Mutations in an antibody Fv against Anaerofustis Prp

The target was the ribosomal processing cysteine protease Prp from Anaerofustis: MIDISIDIKSDFIETIKLSGHAESNEKGKDLICCSISTLTISLINALTEIAKANIKADISEGFTLIEVNEKDKDKRLKSDILTKSFMLSVKGIEEENPEFIKLNITEE

The starting antibody Fv, numbered sequentially along each chain, was: VH: QVQLQESGPGLVKPSQTLSLTCSFSGFSLDDEGIVVGWIRQPSGKGLEWLAHIYHDDSSYYNPSLKSRLTISKDTSKNQVSLKITSVTAADTAVYFCARGPKIGRALDSWGQGTLVTVSS VL: DIQMTQSTSSLSASVGDRVTITCRASQSIYNSLNWYQQKPGKAVKLLIYWADDLESGVPSRFSGSGSGTDYTLTISSLQQEDFATYFCQQYVYGTLTFGQGTKLEIK

In silico complex, binder last:
């Protein structure tokens, strides 16, 4: 099971956490882990290279943390588009694979 | 209080296996949020990370030393052990064990270190 | 492999000085950086985690900053007990590497 937590504050995604291990050789689970990993790396690269945001990221085995605390209006807008695109993609994967992905969205 | 203490042989001959033990108190390796690792420091030099171990026996090693290292734990004794095979003079160092949270990997508690000398 | 470089191995300063110690990563580490203090005969002490978060019990004269590949530790008003060796350490991809250390000496 991959647990994905997304924290939204004032309609802005501030924190994304991914935790869990691909411990099973079940058919399809490797594809889902690969898809989530690709989306995550793509998001980190887009935040840093396209939005030019200064993010905090920890990309360890079994755990990824991304924090976006951007004050600049342009970077904040670009970061928001990118993080919401990620959330949309993960939501679609969870809907088709609820046994492998659990998405938790917290709003303030 | 969290405390860690290293113990080792003091002196080891070249080509032998170096065995180190970290005894700790104030926490348990059954805690999924905790990692324990080994770091060494040759005299007058910097710190070199060796290995980490988690509650589930998942083990991670410095890639440059991986073939010579084995980390293990005994949760019932509150101990973590490190073995280094085929030692040379380059393995002479002070050896530290340290713990930290799994998330963020800030090593927030360190032992005092134990000197190991490899002498021919 | 991410290499951490502390270009200054030794730095001389006086009590009351503002001191800056630098650390550079071979690639972006996304603020996954810790700072440590080491004194002879003492356990190594964590000062700063996540590049800029102060560890509990560490004096507020210590601060961290940086982004991307370039990070700094600042001591705003040096005290006698601050003469020590300082190491940076990255952890962004699950393996740990330390800088070579910067020894802060009394002038």
């Amino acid at each position: 099971m991959i647990d994905i937590s997304i924290d939204i504050k004032s309609d802005f995604i501030e924190t994304i956490k991914l935790s869990g291990h691909a411990e099973s050789n079940e058919k399809g689970k490797d594809l889902i882990c690969c898809s989530i990993s690709t989306l995550t790396i793509s998001l980190i690269n887009a935040l840093t290279e396209i939005a030019k945001a200064n993010i905090k990221a920890d990309i360890s085995e079994g755990f990824t943390l991304i924090e976006v605390n951007e004050k600049d209006k342009d970077k904040r807008l670009k970061s928001d588009i990118l993080t919401k695109s990620f959330m949309l993609s993960v939501k679609g994967i969870e809907e088709e694979n609820p046994e492998f992905i659990k998405l938790n969205i917290t709003e303030e | 209080q969290v405390q860690l203490q290293e113990s080792g042989p003091g002196l080891v001959k070249p080509s032998q296996t170096l065995s180190l033990t970290c005894s700790f108190s104030g926490f348990s390796l059954d805690d999924e949020g905790i990692v324990v690792g080994w770091i060494r420091q040759p005299s007058g030099k910097g710190l070199e990370w060796l290995a980490h171990i988690y509650h589930d026996d998942s083990s991670y090693y410095n890639p440059s030393l991986k073939s010579r290292l084995t980390i293990s734990k005994d949760t019932s004794k509150n101990q973590v052990s490190l073995k280094i095979t085929s030692v040379t003079a380059a393995d002479t160092a002070v050896y530290f064990c340290a713990r930290g949270p799994k998330i963020g990997r800030a090593l927030d508690s360190w032992g005092q270190g134990t000197l190991v000398t490899v002498s021919s | 492999d991410i290499q951490m470089t502390q270009s200054t191995s030794s730095l001389s300063a006086s009590v009351g000085d503002r001191v800056t110690i630098t650390c550079r990563a071979s690639q972006s580490i996304y603020n996954s950086l810790n700072w440590y203090q080491q004194k002879p005969g003492k356990a190594v002490k964590l000062l700063i985690y996540w590049a800029d978060d102060l560890e509990s019990g560490v004096p507020s004269r210590f601060s961290g900053s940086g982004s991307g590949t370039d990070y700094t530790l600042t001591i705003s008003s040096l005290q006698q007990e601050d003469f020590a060796t300082y190491f940076c350490q990255q952890y962004v991809y699950g393996t740990l590497t330390f800088g070579q250390g910067t020894k802060l000496e009394i002038k």

All the structures and binding effects described here, however plausible, were computed and not measured.

The first step was H:R105W, in CDR-H3 (H: and L: mark the antibody's heavy and light chains, and target residues carry no prefix). The arginine formed a salt bridge with D58 and a hydrogen bond to S60. The variant was predicted to bind far worse, and it could not be placed reliably on the target. Tryptophan is bulky and cannot pair with a negative charge as arginine does, and either fact may have mattered. The starting design remained the reference, meaning the best design so far.

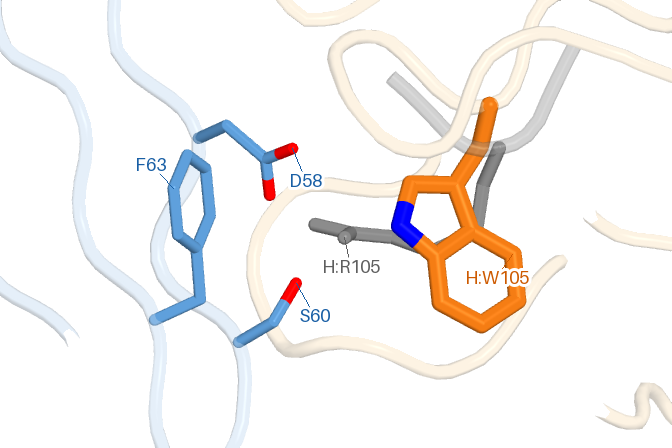
H:R105W beside target D58, S60 and F63, with the old side chain in gray, the new one in orange and the target's residues in blue. Throughout, dashed lines are the polar contacts of just the one model drawn; the text follows the consensus of the predictions, so the two can differ.

Next came L:Y30W, in CDR-L1. This tyrosine lay against I44 and T48 on a target helix, as well as I55, A57 and I59, and its backbone was hydrogen bonded to that of A57. Predicted affinity decreased sharply, and no convincing bound arrangement emerged. Perhaps the larger indole ring did not fit between helix and strand. The tyrosine stayed.

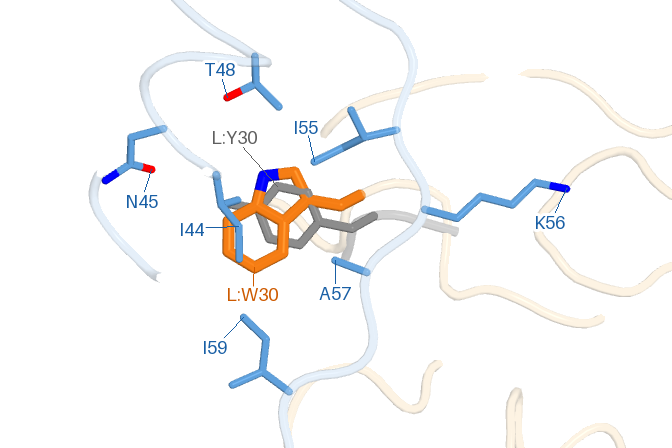
L:Y30W among target I44, T48, I55, A57 and I59.

The third step took us to CDR-L3 with L:V92Q. The valine rested against I59, and the two shared a backbone hydrogen bond. This variant was predicted to bind far better and became the reference. The glutamine hydrogen bonded to the backbone of both A57 and I59 and packed against D58 and I59, while its neighbour L:Y93 gained a backbone hydrogen bond with I59. An amide can both donate and accept hydrogen bonds, which probably suited the exposed backbone of this strand better than valine's hydrocarbon did.

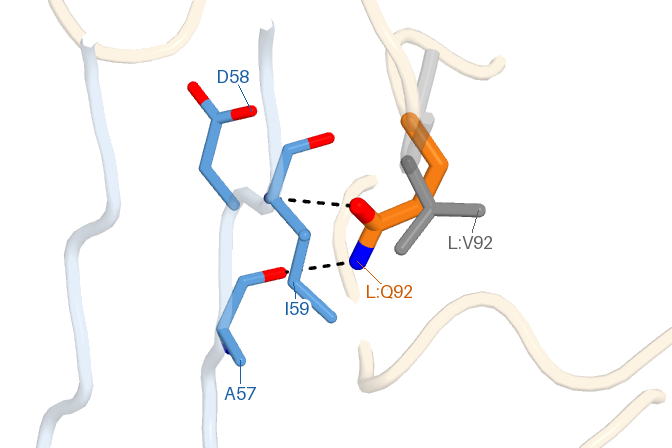
L:V92Q alongside target A57, D58 and I59.

Then two mutations came together, L:D53F+L:G94N. The aspartate, in CDR-L2, had a salt bridge with K56, and the glycine, in CDR-L3, hydrogen bonded through its backbone to S60. The pair was predicted to bind much worse, gave no dependable complex and was dropped. Losing the charge pair with K56 is a plausible cause, but neither mutation was tried alone, so we cannot assign the blame.

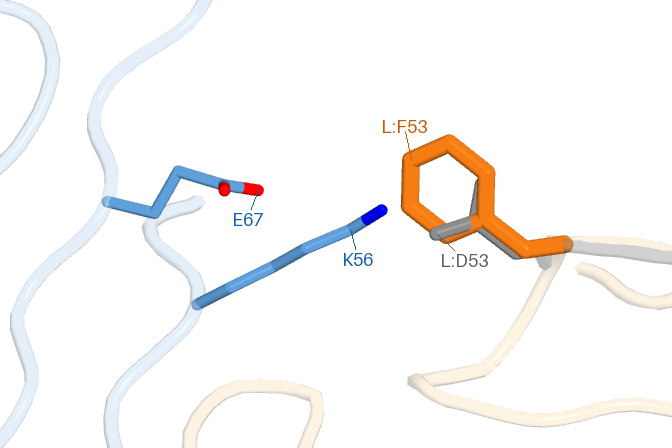
L:D53F near target K56 and E67, with the variant laid onto the reference's pose.

Step five was L:W50F, in CDR-L2, where the tryptophan covered K56, A57, D58 and L65. Predicted affinity was essentially unchanged, and the reference kept its tryptophan. Phenylalanine still reached K56, A57 and L65, though no longer D58. A smaller aromatic ring apparently supplied most of the useful packing on this face of the strands.

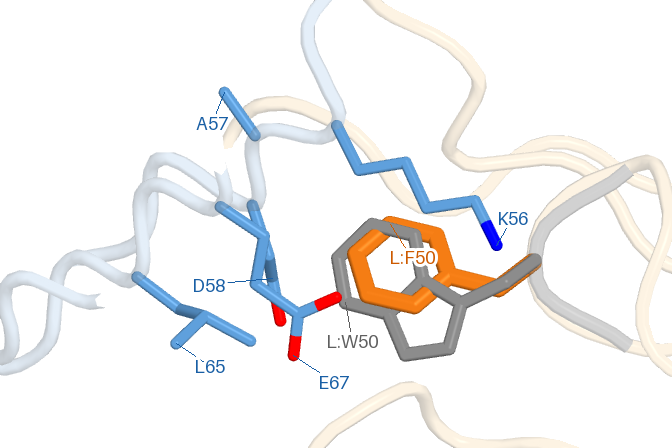
L:W50F with target K56, A57, D58 and L65.

The sixth step was L:S32W+L:Q92R. The serine, in CDR-L1, hydrogen bonded to the backbone of A57, and the glutamine held the stretch from A57 to I59. There was a large decrease in predicted affinity, and the binding position became uncertain. Both replacements put larger side chains at the same stretch of strand, so crowding and lost hydrogen bonds are reasonable suspects, although their separate effects are unknown. Neither was kept.

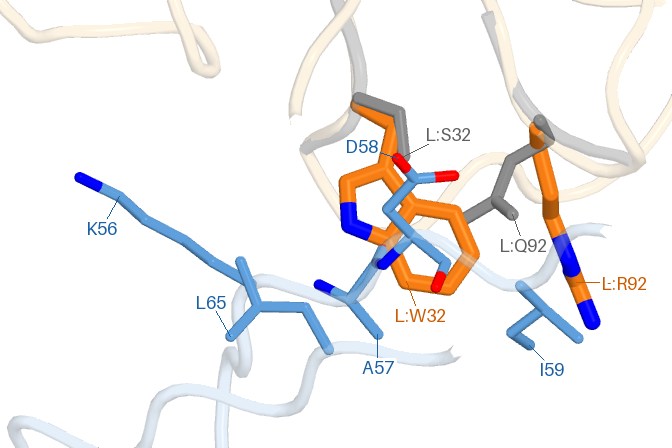
L:S32W+L:Q92R superimposed on the reference's pose, near target K56, A57, D58, I59 and L65.

Step seven, L:S32E, changed only that serine, with its hydrogen bond to the A57 backbone. The variant was predicted to bind far worse and was set aside, with no trustworthy structure to inspect. Glutamate is longer than serine, cannot normally donate a hydrogen bond, and would bring negative charge toward D58. Any of these could have contributed.

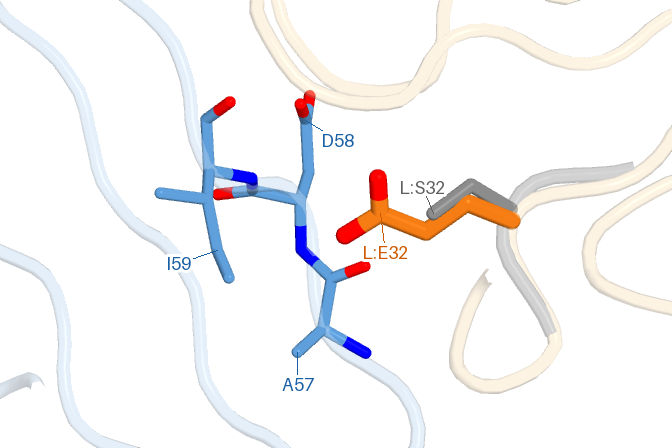
L:S32E overlaid on the reference's pose, beside target A57, D58 and I59.

With L:Y30F we returned to the tyrosine that spanned I44, T48, I55, A57 and I59. This variant was predicted to bind about as well as the reference, which stayed in place. Phenylalanine touched all the same residues and preserved the backbone hydrogen bond with A57. That suggests the ring did the work on this largely hydrophobic patch, and the hydroxyl added little.

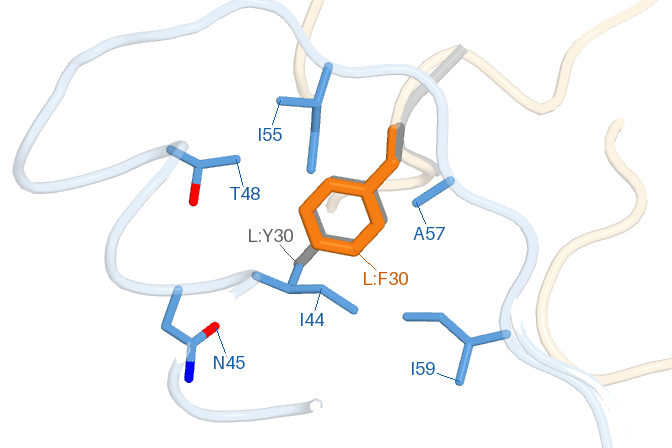
L:Y30F with target I44, T48, I55, A57 and I59.

The ninth step, H:Y60A, shortened a CDR-H2 tyrosine that only grazed E61. Predicted affinity hardly moved, and the mutation was not carried forward. The alanine made no consistent contact with the target. This position seemed to lie at the margin of the interface, where even a large side chain had little to lose.

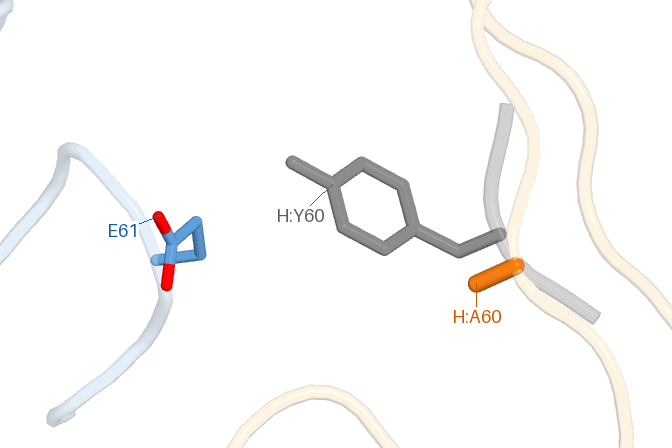
H:Y60A and target E61.

Step ten was L:Y93L, in CDR-L3. Here the tyrosine both leaned on I59 and shared a backbone hydrogen bond with it. The variant was predicted to bind worse, so the tyrosine stayed. Leucine kept the hydrogen bond but lost the packing. Being hydrophobic was evidently not enough, and the ring's reach or flat shape probably mattered for meeting I59.

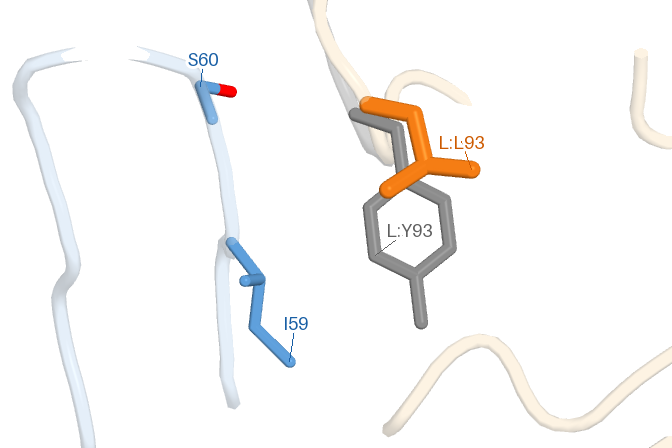
L:Y93L next to target I59 and S60.

The eleventh step combined L:Y30L+L:S32A in CDR-L1, replacing the ring on the hydrophobic patch and the hydroxyl that bonded to the A57 backbone. Predicted affinity stayed about level, and the reference did not change. Leucine retained its packing and backbone hydrogen bond with A57 but lost the rest of the patch, while alanine merely brushed A57. The contacts do not explain why these losses cost so little. One mutation may have offset the other, but neither was tested alone.

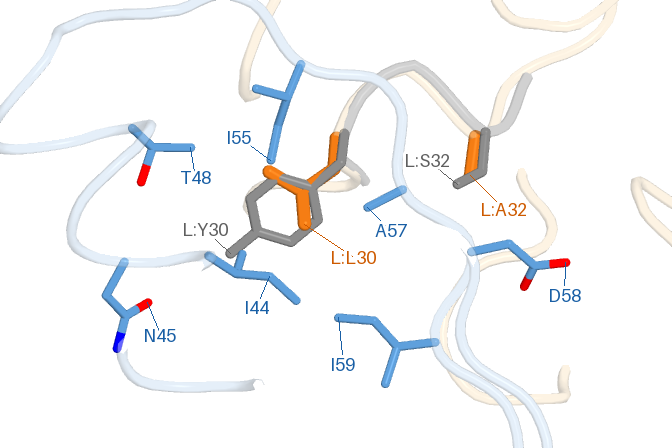
L:Y30L+L:S32A near target I44, T48, I55, A57, D58 and I59.

Step twelve, L:Y30M, put a flexible side chain in place of that same tyrosine between helix and strand. Predicted affinity decreased, and the mutation was discarded. Methionine touched I44 and A57 and kept the backbone hydrogen bond, but gave up T48, I55 and I59. Thinner packing may have contributed, yet it cannot be the whole story, because leucine had touched even less. Methionine's greater flexibility, or the absence of L:S32A here, might account for the difference.

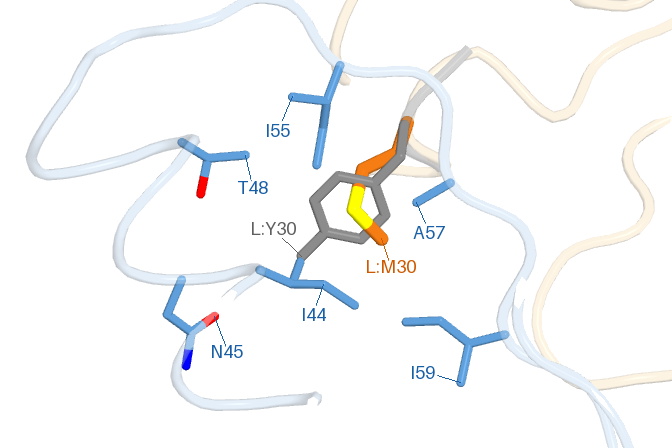
L:Y30M among target I44, T48, I55, A57 and I59.

Then came L:S32A+L:G94D. In the reference, the serine still bonded to the A57 backbone, and the glycine's backbone bonded to S60. This pair was predicted to bind better and became the new reference. The alanine only skimmed A57, while the aspartate packed against S60 and E61 and hydrogen bonded to the E61 backbone. Elsewhere, L:S67 came into contact with N54. The aspartate also sat close to the negative charge of E61, so the added contacts may have outweighed some repulsion. The credit, however, belongs to the pair.

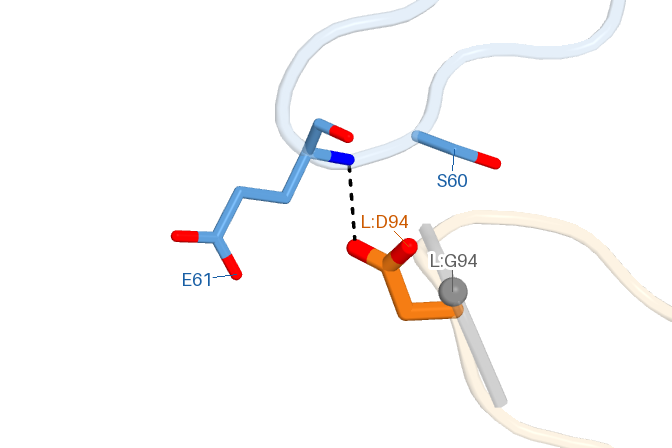
L:G94D beside target S60 and E61.

Step fourteen was L:I29W, at a CDR-L1 isoleucine that made only glancing contact with A57. Predicted affinity decreased steeply, no credible placement was found, and the isoleucine was retained. So slight a contact does not explain the loss. This residue commonly points inward and supports the loop, so tryptophan may have distorted CDR-L1 and displaced its neighbours.

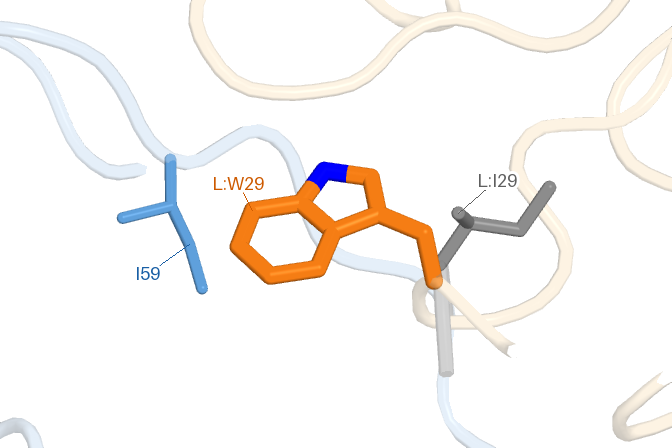
L:I29W with target I59.

Step fifteen, L:Y91F, removed the hydroxyl from a CDR-L3 tyrosine that lay against D58. The variant was predicted to bind better and took over as the reference. Phenylalanine still packed against D58, and the contact between L:S67 and N54 disappeared, so the contacts offer no clear reason for the gain. Possibly the hydroxyl had been partly buried without a good partner.

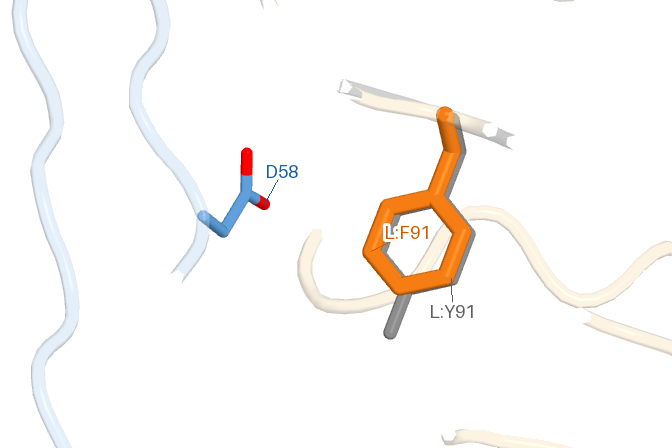
L:Y91F beside target D58.

The best design overall carried L:S32A+L:Y91F+L:V92Q+L:G94D. It was predicted to bind far better than the start, and its interface was modelled with confidence. Its sequence was: VH: QVQLQESGPGLVKPSQTLSLTCSFSGFSLDDEGIVVGWIRQPSGKGLEWLAHIYHDDSSYYNPSLKSRLTISKDTSKNQVSLKITSVTAADTAVYFCARGPKIGRALDSWGQGTLVTVSS VL: DIQMTQSTSSLSASVGDRVTITCRASQSIYNALNWYQQKPGKAVKLLIYWADDLESGVPSRFSGSGSGTDYTLTISSLQQEDFATYFCQQFQYDTLTFGQGTKLEIK

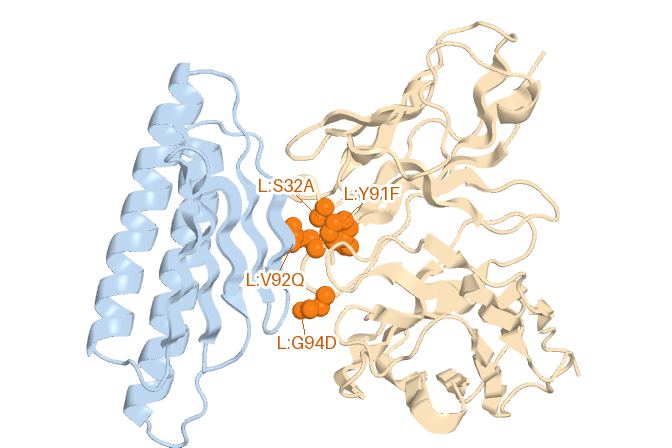
The whole final complex, with the target in pale blue, the binder in pale orange and the side chains that differ from the start as orange spheres.

So what did this target want from a binder? Above all, the predictions favored hydrogen bonds to the backbone of the strand from K56 to S60, made by glutamine at L:92 and by the backbones of L:Y30 and L:Y93. Around these they favored aromatic packing: tyrosine or phenylalanine at L:30, tryptophan or phenylalanine at L:50, phenylalanine over tyrosine at L:91, and tyrosine over leucine at L:93. Leucine at L:30 was tolerated alongside alanine at L:32. Position L:32 suited a small residue, and alanine there was favored together with aspartate at L:94.

The best design also matched the strand's charges, with H:R105 facing D58 and with L:D52 and L:D53 facing K56. Meanwhile L:N31 hydrogen bonded to N54 and I55, and H:I103 rested on F63, although those two positions and L:D52 were never varied.

The predictions argued against tryptophan at H:105, L:29 or L:30, methionine at L:30 and glutamate at L:32, and against the pairs L:D53F+L:G94N and L:S32W+L:Q92R. They favored a binder that satisfied the strand's backbone and complemented K56 and D58 without adding bulk in CDR-L1.